User: The target is cilia- and flagella-associated protein 141, and the starting design is an 86-residue minibinder.

Target sequence: MSAEKMTKLEENLQRAVALKKTVDRWRNFHIHCMWQTTLDQRRNLFAALRMKDTKEQELALSNKQLLVVRQAALHELFEKEYQQYQQELNQMGKAFYEERL

Starting design: MSEREIRRLIRLAARIIRILIEMLRFLAEFAGGRLRRQVDGYERLANEIIDELENDPNPTEESVREIMEMVQQLAQFFWEQLRANQ

This is the structural model for those sequences.
Amino acid sequence: MSAEKMTKLEENLQRAVALKKTVDRWRNFHIHCMWQTTLDQRRNLFAALRMKDTKEQELALSNKQLLVVRQAALHELFEKEYQQYQQELNQMGKAFYEERL
Amino acid sequence: MSEREIRRLIRLAARIIRILIEMLRFLAEFAGGRLRRQVDGYERLANEIIDELENDPNPTEESVREIMEMVQQLAQFFWEQLRANQ
Repeated sequence: MSAEKMTKLEENLQRAVALKKTVDRWRNFHIHCMWQTTLDQRRNLFAALRMKDTKEQELALSNKQLLVVRQAALHELFEKEYQQYQQELNQMGKAFYEERL
Repeated sequence: MSEREIRRLIRLAARIIRILIEMLRFLAEFAGGRLRRQVDGYERLANEIIDELENDPNPTEESVREIMEMVQQLAQFFWEQLRANQ
């Protein structure tokens, strides 16, 4: 094995270690965010029960309807890209999971 | 799986992650500062991981599994936030 191959192997190992650390940070961050969402859901239920102003409720609903319209366009784009990913994975998936093992 | 196929899947997953982050940012415009800070964190970490994966001279099938897990987790987080705000 040449010295150049050994140097490149060491660099690849360093990249894998750095990637692993960042992926672990992502996973820990995600777990924390999901836990915070669970706590917020319990508080949001109690806040909704305390809401007294019907006009304030109607304005909040109108803002959420506008948000839903904007999100629908992004959601459609997400669904198209995800379907393309699934289609390409299926084309390669038999090779990825069945033929390459 | 060939290196070309691996890189194609990584690029597609990265596009999906960016769309999910944008969907979360629009939702955060109407939510509290905590959601905005959470989205900042996801975006920063996602950019680091995507940069490493797209610049990896020797990506593997594990690289694909890693970024697909990120897609699933980010989508899970998005749906929970959407449900919480509806």

Where does the binder sit?

Expert: Its three helices lie against two helical stretches of the target. Binder helix 1 follows the stretch from about Asn63 to Met92, helix 2 follows the one around Trp26 and His30, and helix 3 reaches both. All structures and binding outcomes here are computed by a prediction model rather than measured.

User: Take each candidate against the best design so far. Does the binder mutation Phe78Tyr compromise binding?

Expert: No, it is a predicted improvement, and it carries forward. On helix 3, the phenylalanine rests against target Gln71. Tyrosine hydrogen-bonds to target Gln71 and His75 and leans on that histidine. Its hydroxyl probably suits these polar neighbours well enough to outweigh some lost packing along helix 1.

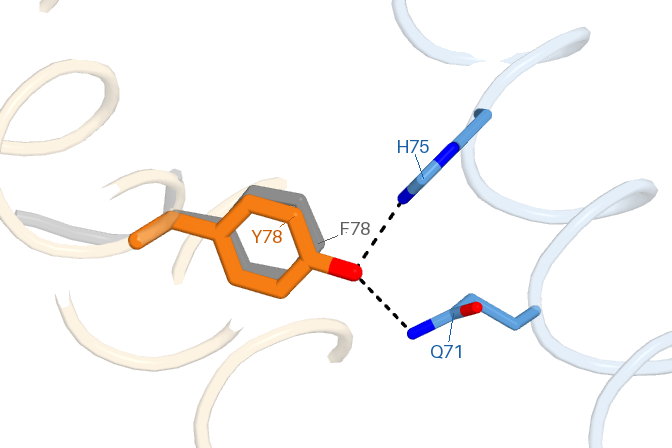
Phe78Tyr beside target Gln71 and His75, with the old side chain gray, the new one orange and target residues blue. These views use one predicted model apiece and draw its polar contacts as dashes; the discussion ignores those that don't recur across predictions.

User: What do Arg8Phe, Glu22Asp and Pro57Gly together do to binding?

Expert: Decline, and the predicted drop is large. On helix 1, Arg8 forms a salt bridge with target Glu88 and Glu22 grazes target Leu74, while Pro57, in a loop, touches target Arg15. The candidate has no reliable placement, so its new contacts are unknown. Losing the salt bridge may matter, but no mutation can be singled out.

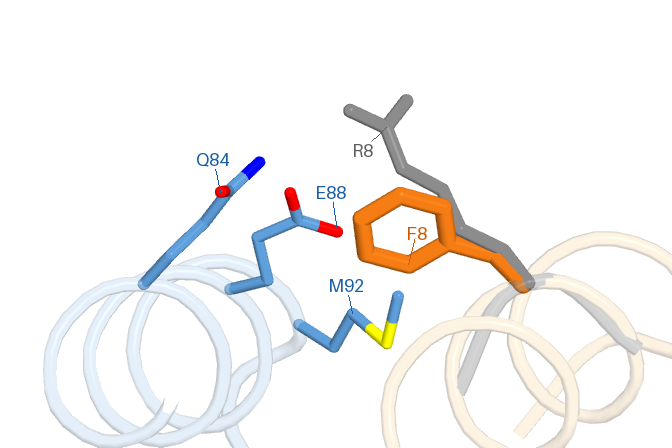
Arg8Phe, overlaid on the earlier design's pose, with target Gln84, Glu88 and Met92.

User: Is Arg15Asp harmful or helpful to the complex?

Expert: Very harmful, the prediction says. Binder Arg15, on helix 1, makes a salt bridge with target Glu81, and with aspartate no dependable pose emerges. Reversing the charge plausibly turns attraction into repulsion.

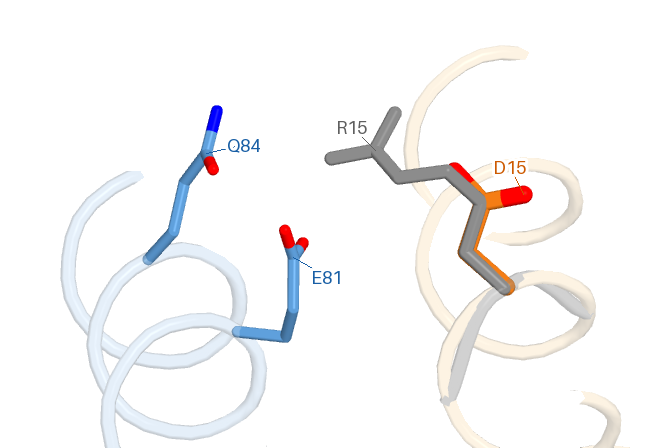
Arg15Asp, overlaid on the earlier design's pose, with target Glu81 and Gln84.

User: Should I expect Pro57Ala to leave binding intact, or change it?

Expert: Expect it to stay intact. The loop proline lies against target Arg15, whereas alanine makes no lasting contact, which suggests that this contact contributes little. The mutation is not kept.

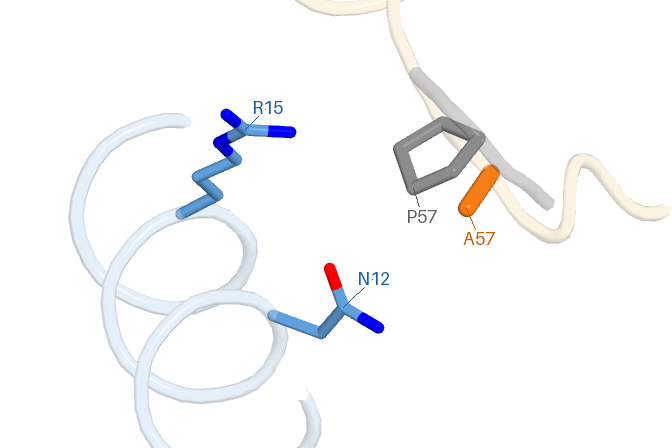
Pro57Ala with target Asn12 and Arg15.

User: Do Arg8His, Ile19Asp and Arg65Phe together compromise binding?

Expert: Yes, predicted binding suffers badly. Beforehand, binder Arg8 pairs with target Glu88, Ile19 on helix 1 nestles against target Leu77, Phe78 and Glu81, and Arg65 on helix 3 touches target Phe96. Afterwards, the binder cannot be placed with confidence. Aspartate at 19 is a reasonable suspect, bringing negative charge to a greasy patch beside a glutamate, though its effect is not isolated.

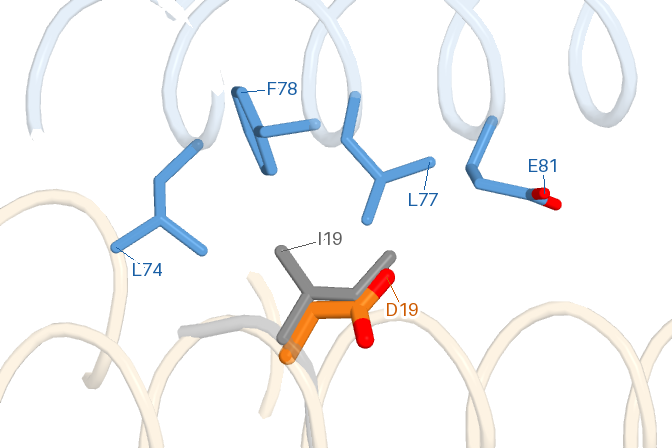
Ile19Asp, overlaid on the earlier design's pose, with target Leu74, Leu77, Phe78 and Glu81.

User: Give me a verdict on the effect of Phe26Ser.

Expert: Improvement, as modelled, and it joins Tyr78 in the best design so far. The helix 1 phenylalanine lies across target Leu67, Arg70 and Gln71, while serine hydrogen-bonds to Arg70 and Gln71. Elsewhere, binder Leu27 now meets target Leu67, binder Met23 gains a backbone hydrogen bond to target Gln71, and binder Ile16 regains target Tyr85. A small polar side chain may let the helix settle more snugly.

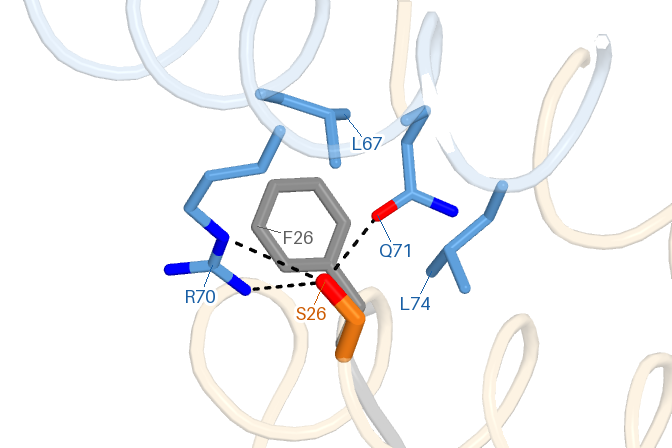
Phe26Ser with target Leu67, Arg70, Gln71 and Leu74.

User: Is the combination of Arg15Ile, Glu29Met and Glu69Lys harmful or helpful?

Expert: Harmful, by a wide predicted margin. On helix 1, Arg15 and Glu29 form salt bridges with target Glu81 and Arg70, respectively, and Glu69 on helix 3 skims target Arg27. The candidate adopts a different pose, with Ile15 on target Thr22, Met29 on target Lys8, and Lys69 without a stable partner. The lost charge pairs may have helped align helix 1.

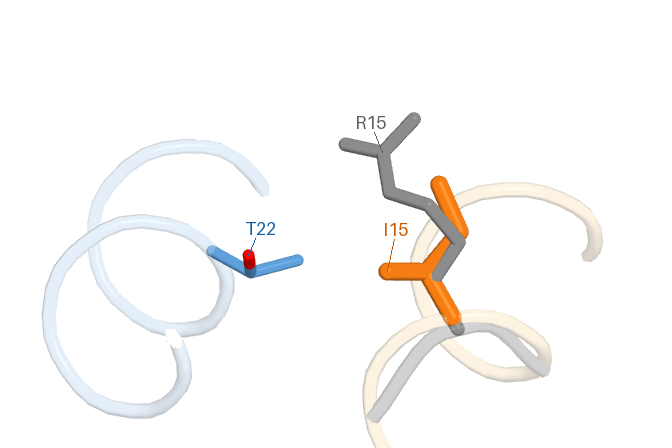
Arg15Ile with target Thr22, the old binder overlaid on the new pose.

User: Should Leu9Arg leave binding as it is, or change it?

Expert: Change it for the worse, according to the prediction. Leu9 on helix 1 sits against target Tyr85 and Met92. Arginine keeps both and adds target Leu89, and further contacts appear elsewhere, including a salt bridge from binder Glu66 to target Arg27. The contacts therefore do not explain the decline, though placing a charge among hydrophobic residues could be costly.

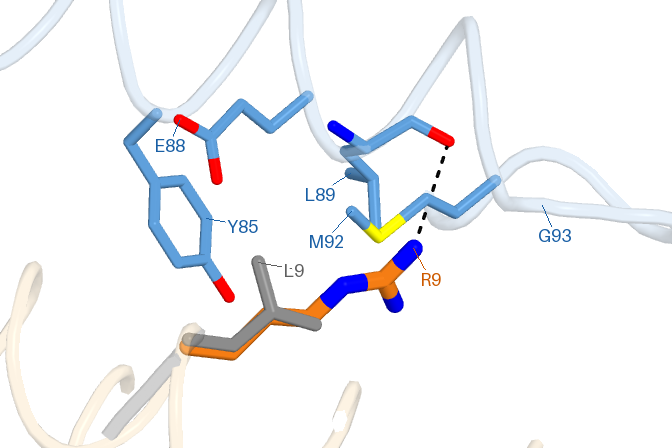
Leu9Arg with target Tyr85, Glu88, Leu89, Met92 and Gly93.

User: Does a candidate with Arg15Met, Tyr42Phe and Gln73Arg compromise binding?

Expert: Yes, the computed loss is severe. Binder Arg15 pairs with target Glu81. Tyr42 on helix 2 fits among target Trp26, Phe29, His30 and Cys33, hydrogen-bonding to His30, and Gln73 on helix 3 hydrogen-bonds to target Trp26. The candidate yields no trustworthy pose. Each mutation removes or alters a polar interacting group, so any or all could be responsible.

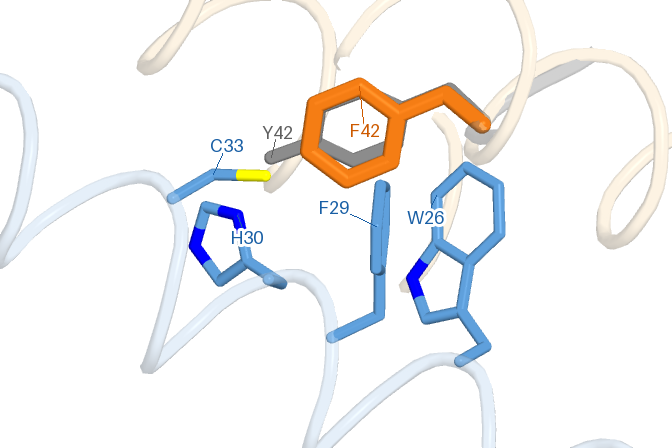
Tyr42Phe, overlaid on the earlier design's pose, with target Trp26, Phe29, His30 and Cys33.

User: Does Gln73Tyr harm the complex or help it?

Expert: It is predicted to harm it. Glutamine hydrogen-bonds to target Trp26 and touches His30. Tyrosine spreads over target Trp26, Arg27 and His30 but gives up that bond. The broader packing apparently does not repay the loss.

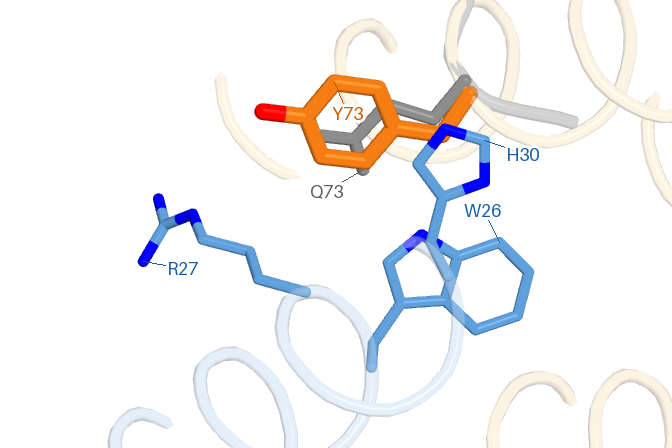
Gln73Tyr with target Trp26, Arg27 and His30.

User: Should I expect Glu52Val to preserve binding or alter it?

Expert: Expect it to preserve binding, so the best design so far stands. Both side chains reach from helix 2 to target Leu19. Contacts gained elsewhere, such as binder Met1 with target Lys94, bring no clear benefit.

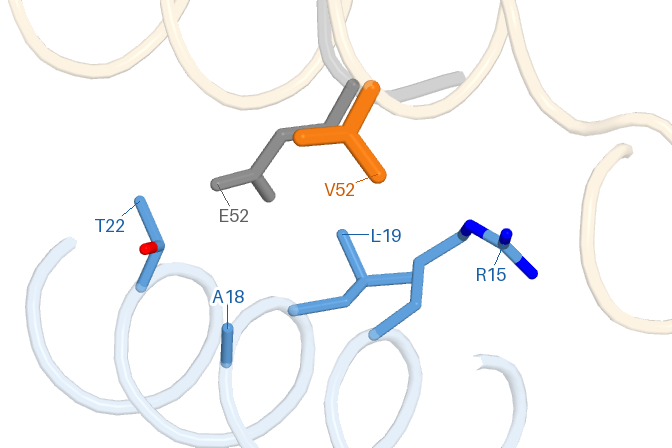
Glu52Val with target Arg15, Ala18, Leu19 and Thr22.

User: Does Glu29Gln weaken binding?

Expert: No, predicted binding is about the same, and the mutation is set aside. Binder Glu29 has a salt bridge with target Arg70, while glutamine finds no consistent partner. That bridge seems dispensable, perhaps because water competes for both charges.

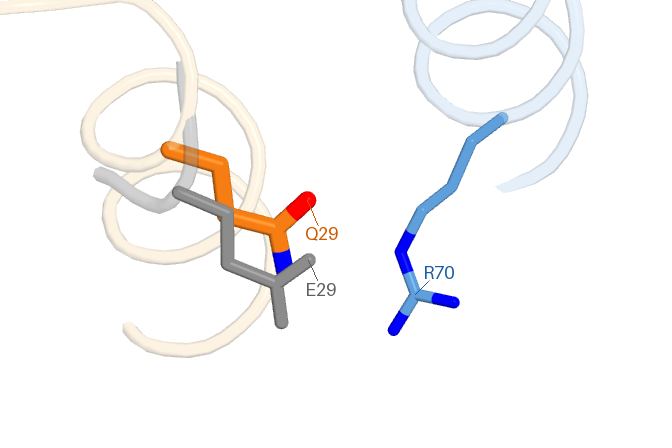
Glu29Gln with target Arg70.

User: Sum up Arg15Asn, Glu29Trp and Arg65Tyr, taken together.

Expert: Decline, in the prediction. The salt bridges to target Glu81 and Arg70 disappear, leaving Asn15 just brushing Glu81 and Trp29 grazing target Leu66. Binder position 65 goes from no persistent contact to a faint one with target Arg100, and binder Ile16 loses target Tyr85. Since Glu29Gln is tolerated, losing binder Arg15 is a plausible cause, but the new aromatic rings may contribute.

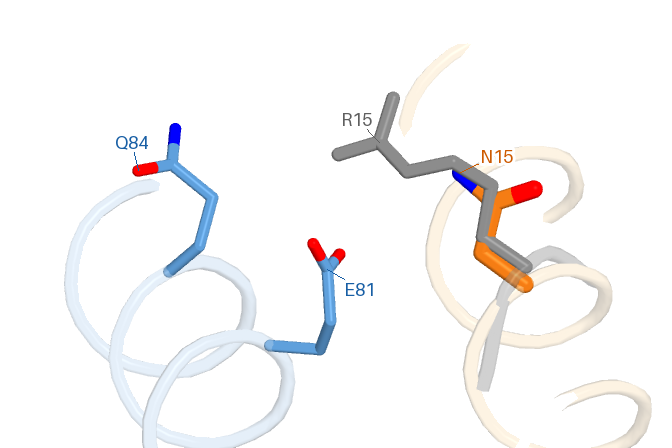
Arg15Asn with target Glu81 and Gln84.

User: Is Ile49Gln harmful or helpful?

Expert: Harmful, as modelled. Ile49 on helix 2 fits against target Thr22, Val23 and Trp26. Glutamine retains only Val23, and neighbouring binder Glu48 also loses target Thr22. This largely nonpolar patch seems to prefer a branched hydrocarbon to a flexible amide.

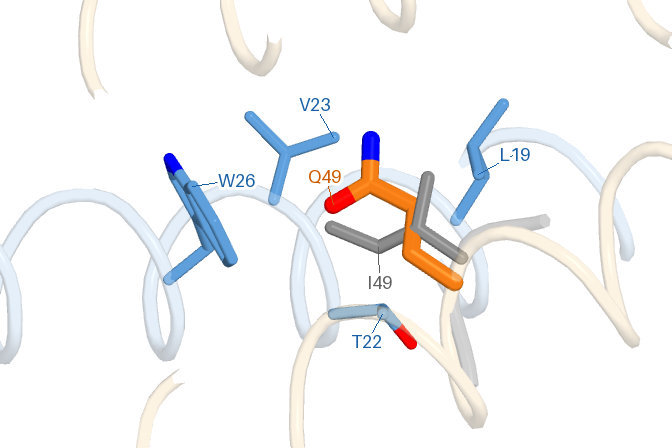
Ile49Gln with target Leu19, Thr22, Val23 and Trp26.

User: Would Arg44Glu leave binding intact, or change it?

Expert: It is expected to leave it intact, and it is not adopted. Arg44 on helix 2 lies near the similarly charged target Arg25. Glutamate removes that possible repulsion but forms no steady contact, so the original pairing probably costs little.

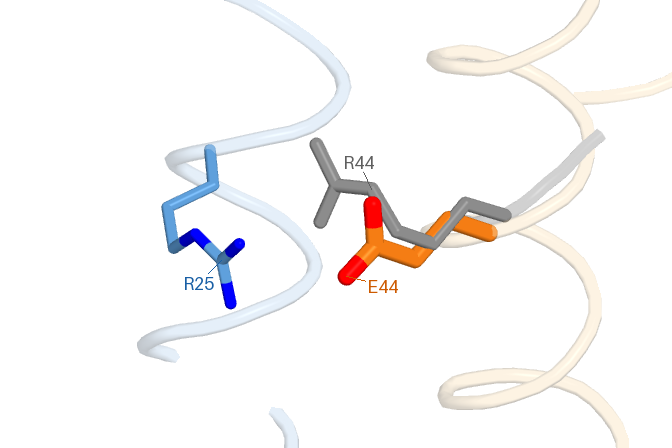
Arg44Glu with target Arg25.

User: Does Met1Ala compromise binding?

Expert: No, it roughly matches the best design so far in the prediction, and Met1 stays. At the binder's tip, methionine rests on target Phe96, while alanine only skims target Met92 and Phe96. This terminal contact appears to add little.

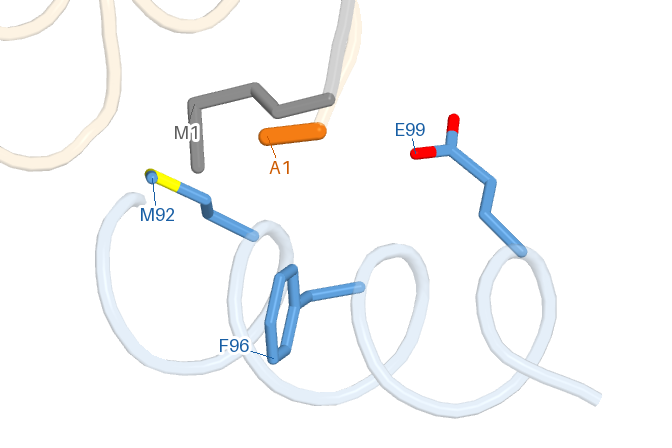
Met1Ala with target Met92, Phe96 and Glu99.

User: What verdict describes Glu52Leu, Phe77Ile and Ala84Leu together?

Expert: Improvement is the prediction, and all three carry forward. Leu52 keeps the contact with target Leu19 and adds Ala18. On helix 3, Ile77 touches target Cys33 and Met34 just as phenylalanine does. Further along, Ala84 hardly reaches target Gln41 and Asn44, whereas leucine presses against both and Asp40, with a backbone hydrogen bond to Asn44. The added packing may explain the gain, but the credit belongs to the set.

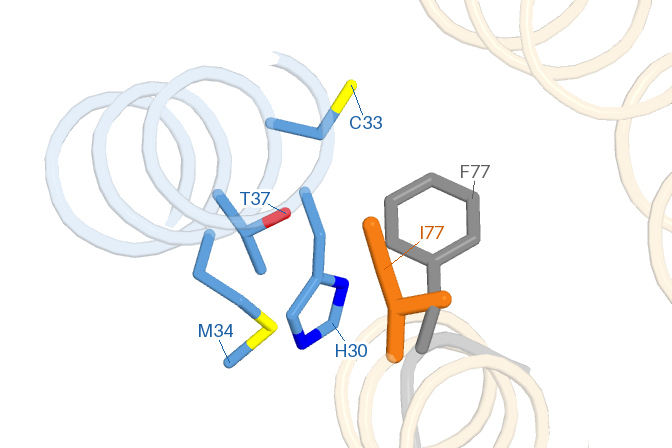
Phe77Ile with target His30, Cys33, Met34 and Thr37.

User: Is Met23Phe harmful or helpful to the complex?

Expert: Harmful to predicted binding. Met23 on helix 1 lies against target Leu74 and Phe78, with a backbone hydrogen bond to Gln71. Phenylalanine touches target Gln71 and Leu74 but loses that bond and Phe78, and the pose shifts. New contacts form with target Leu89 and Met92, while binder Leu9 leaves target Tyr85, and binder Arg15 and Ser26 lose hydrogen bonds to target Gln84 and Arg70. The rigid ring probably cannot fit where flexible methionine does.

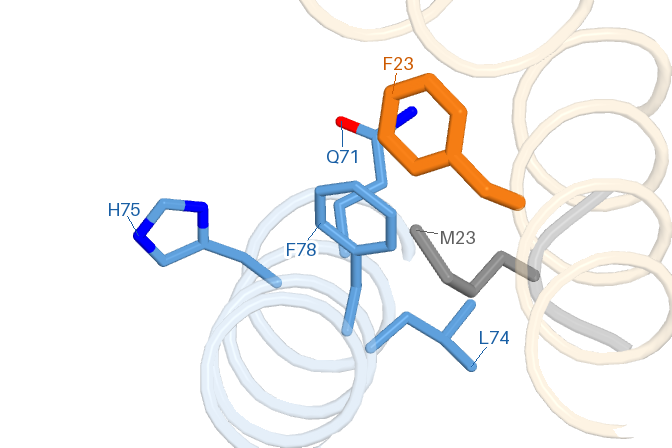
Met23Phe with target Gln71, Leu74, His75 and Phe78.

User: Which design is best overall?

Expert: The one carrying Phe26Ser, Glu52Leu, Phe77Ile, Phe78Tyr and Ala84Leu. It is predicted to be far better than the start, with a confidently modelled interface, though whether it really binds is unknown.

Final design: MSEREIRRLIRLAARIIRILIEMLRSLAEFAGGRLRRQVDGYERLANEIIDLLENDPNPTEESVREIMEMVQQLAQIYWEQLRLNQ

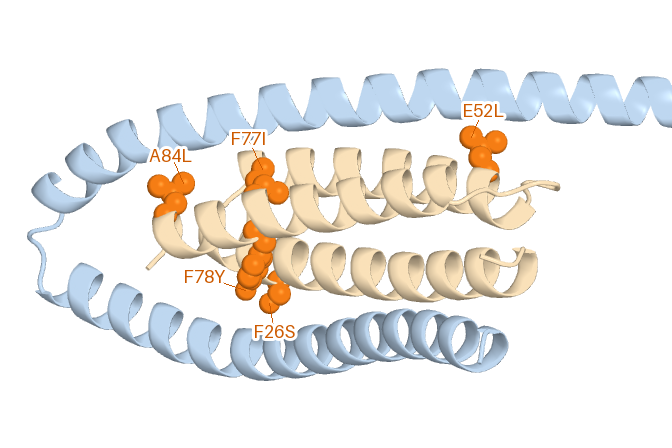
The whole final complex, with the target pale blue, the binder pale orange and side chains that differ from the start as orange spheres.

User: What does this target want from a binder?

Expert: On helix 1, the predictions favor hydrophobic side chains at 9, 16 and 19, facing the target surface from Leu77 to Met92, and flexible methionine at 23. They favor arginine at 15, opposite target Glu81. Every candidate replacing it fares worse, although only aspartate is tried alone. Around target Arg70, Gln71 and His75, they favor hydroxyl groups, with serine at binder position 26 and tyrosine at 78.

Around target Trp26 and His30, the modelled interface rests on branched, nonpolar Ile49 and hydrogen-bonding Gln73, alongside Tyr42, whose contribution is not isolated. Leucines at 52 and 84 with isoleucine at 77 are favored as a group. Binder positions 1, 29, 44 and 57 tolerate the single mutations tried.

The predictions argue against a negative charge at 15, arginine at 9, a polar amide at 49, and aromatic rings at 23 or 73. They favor matching each patch's chemistry and shape over simply adding contacts.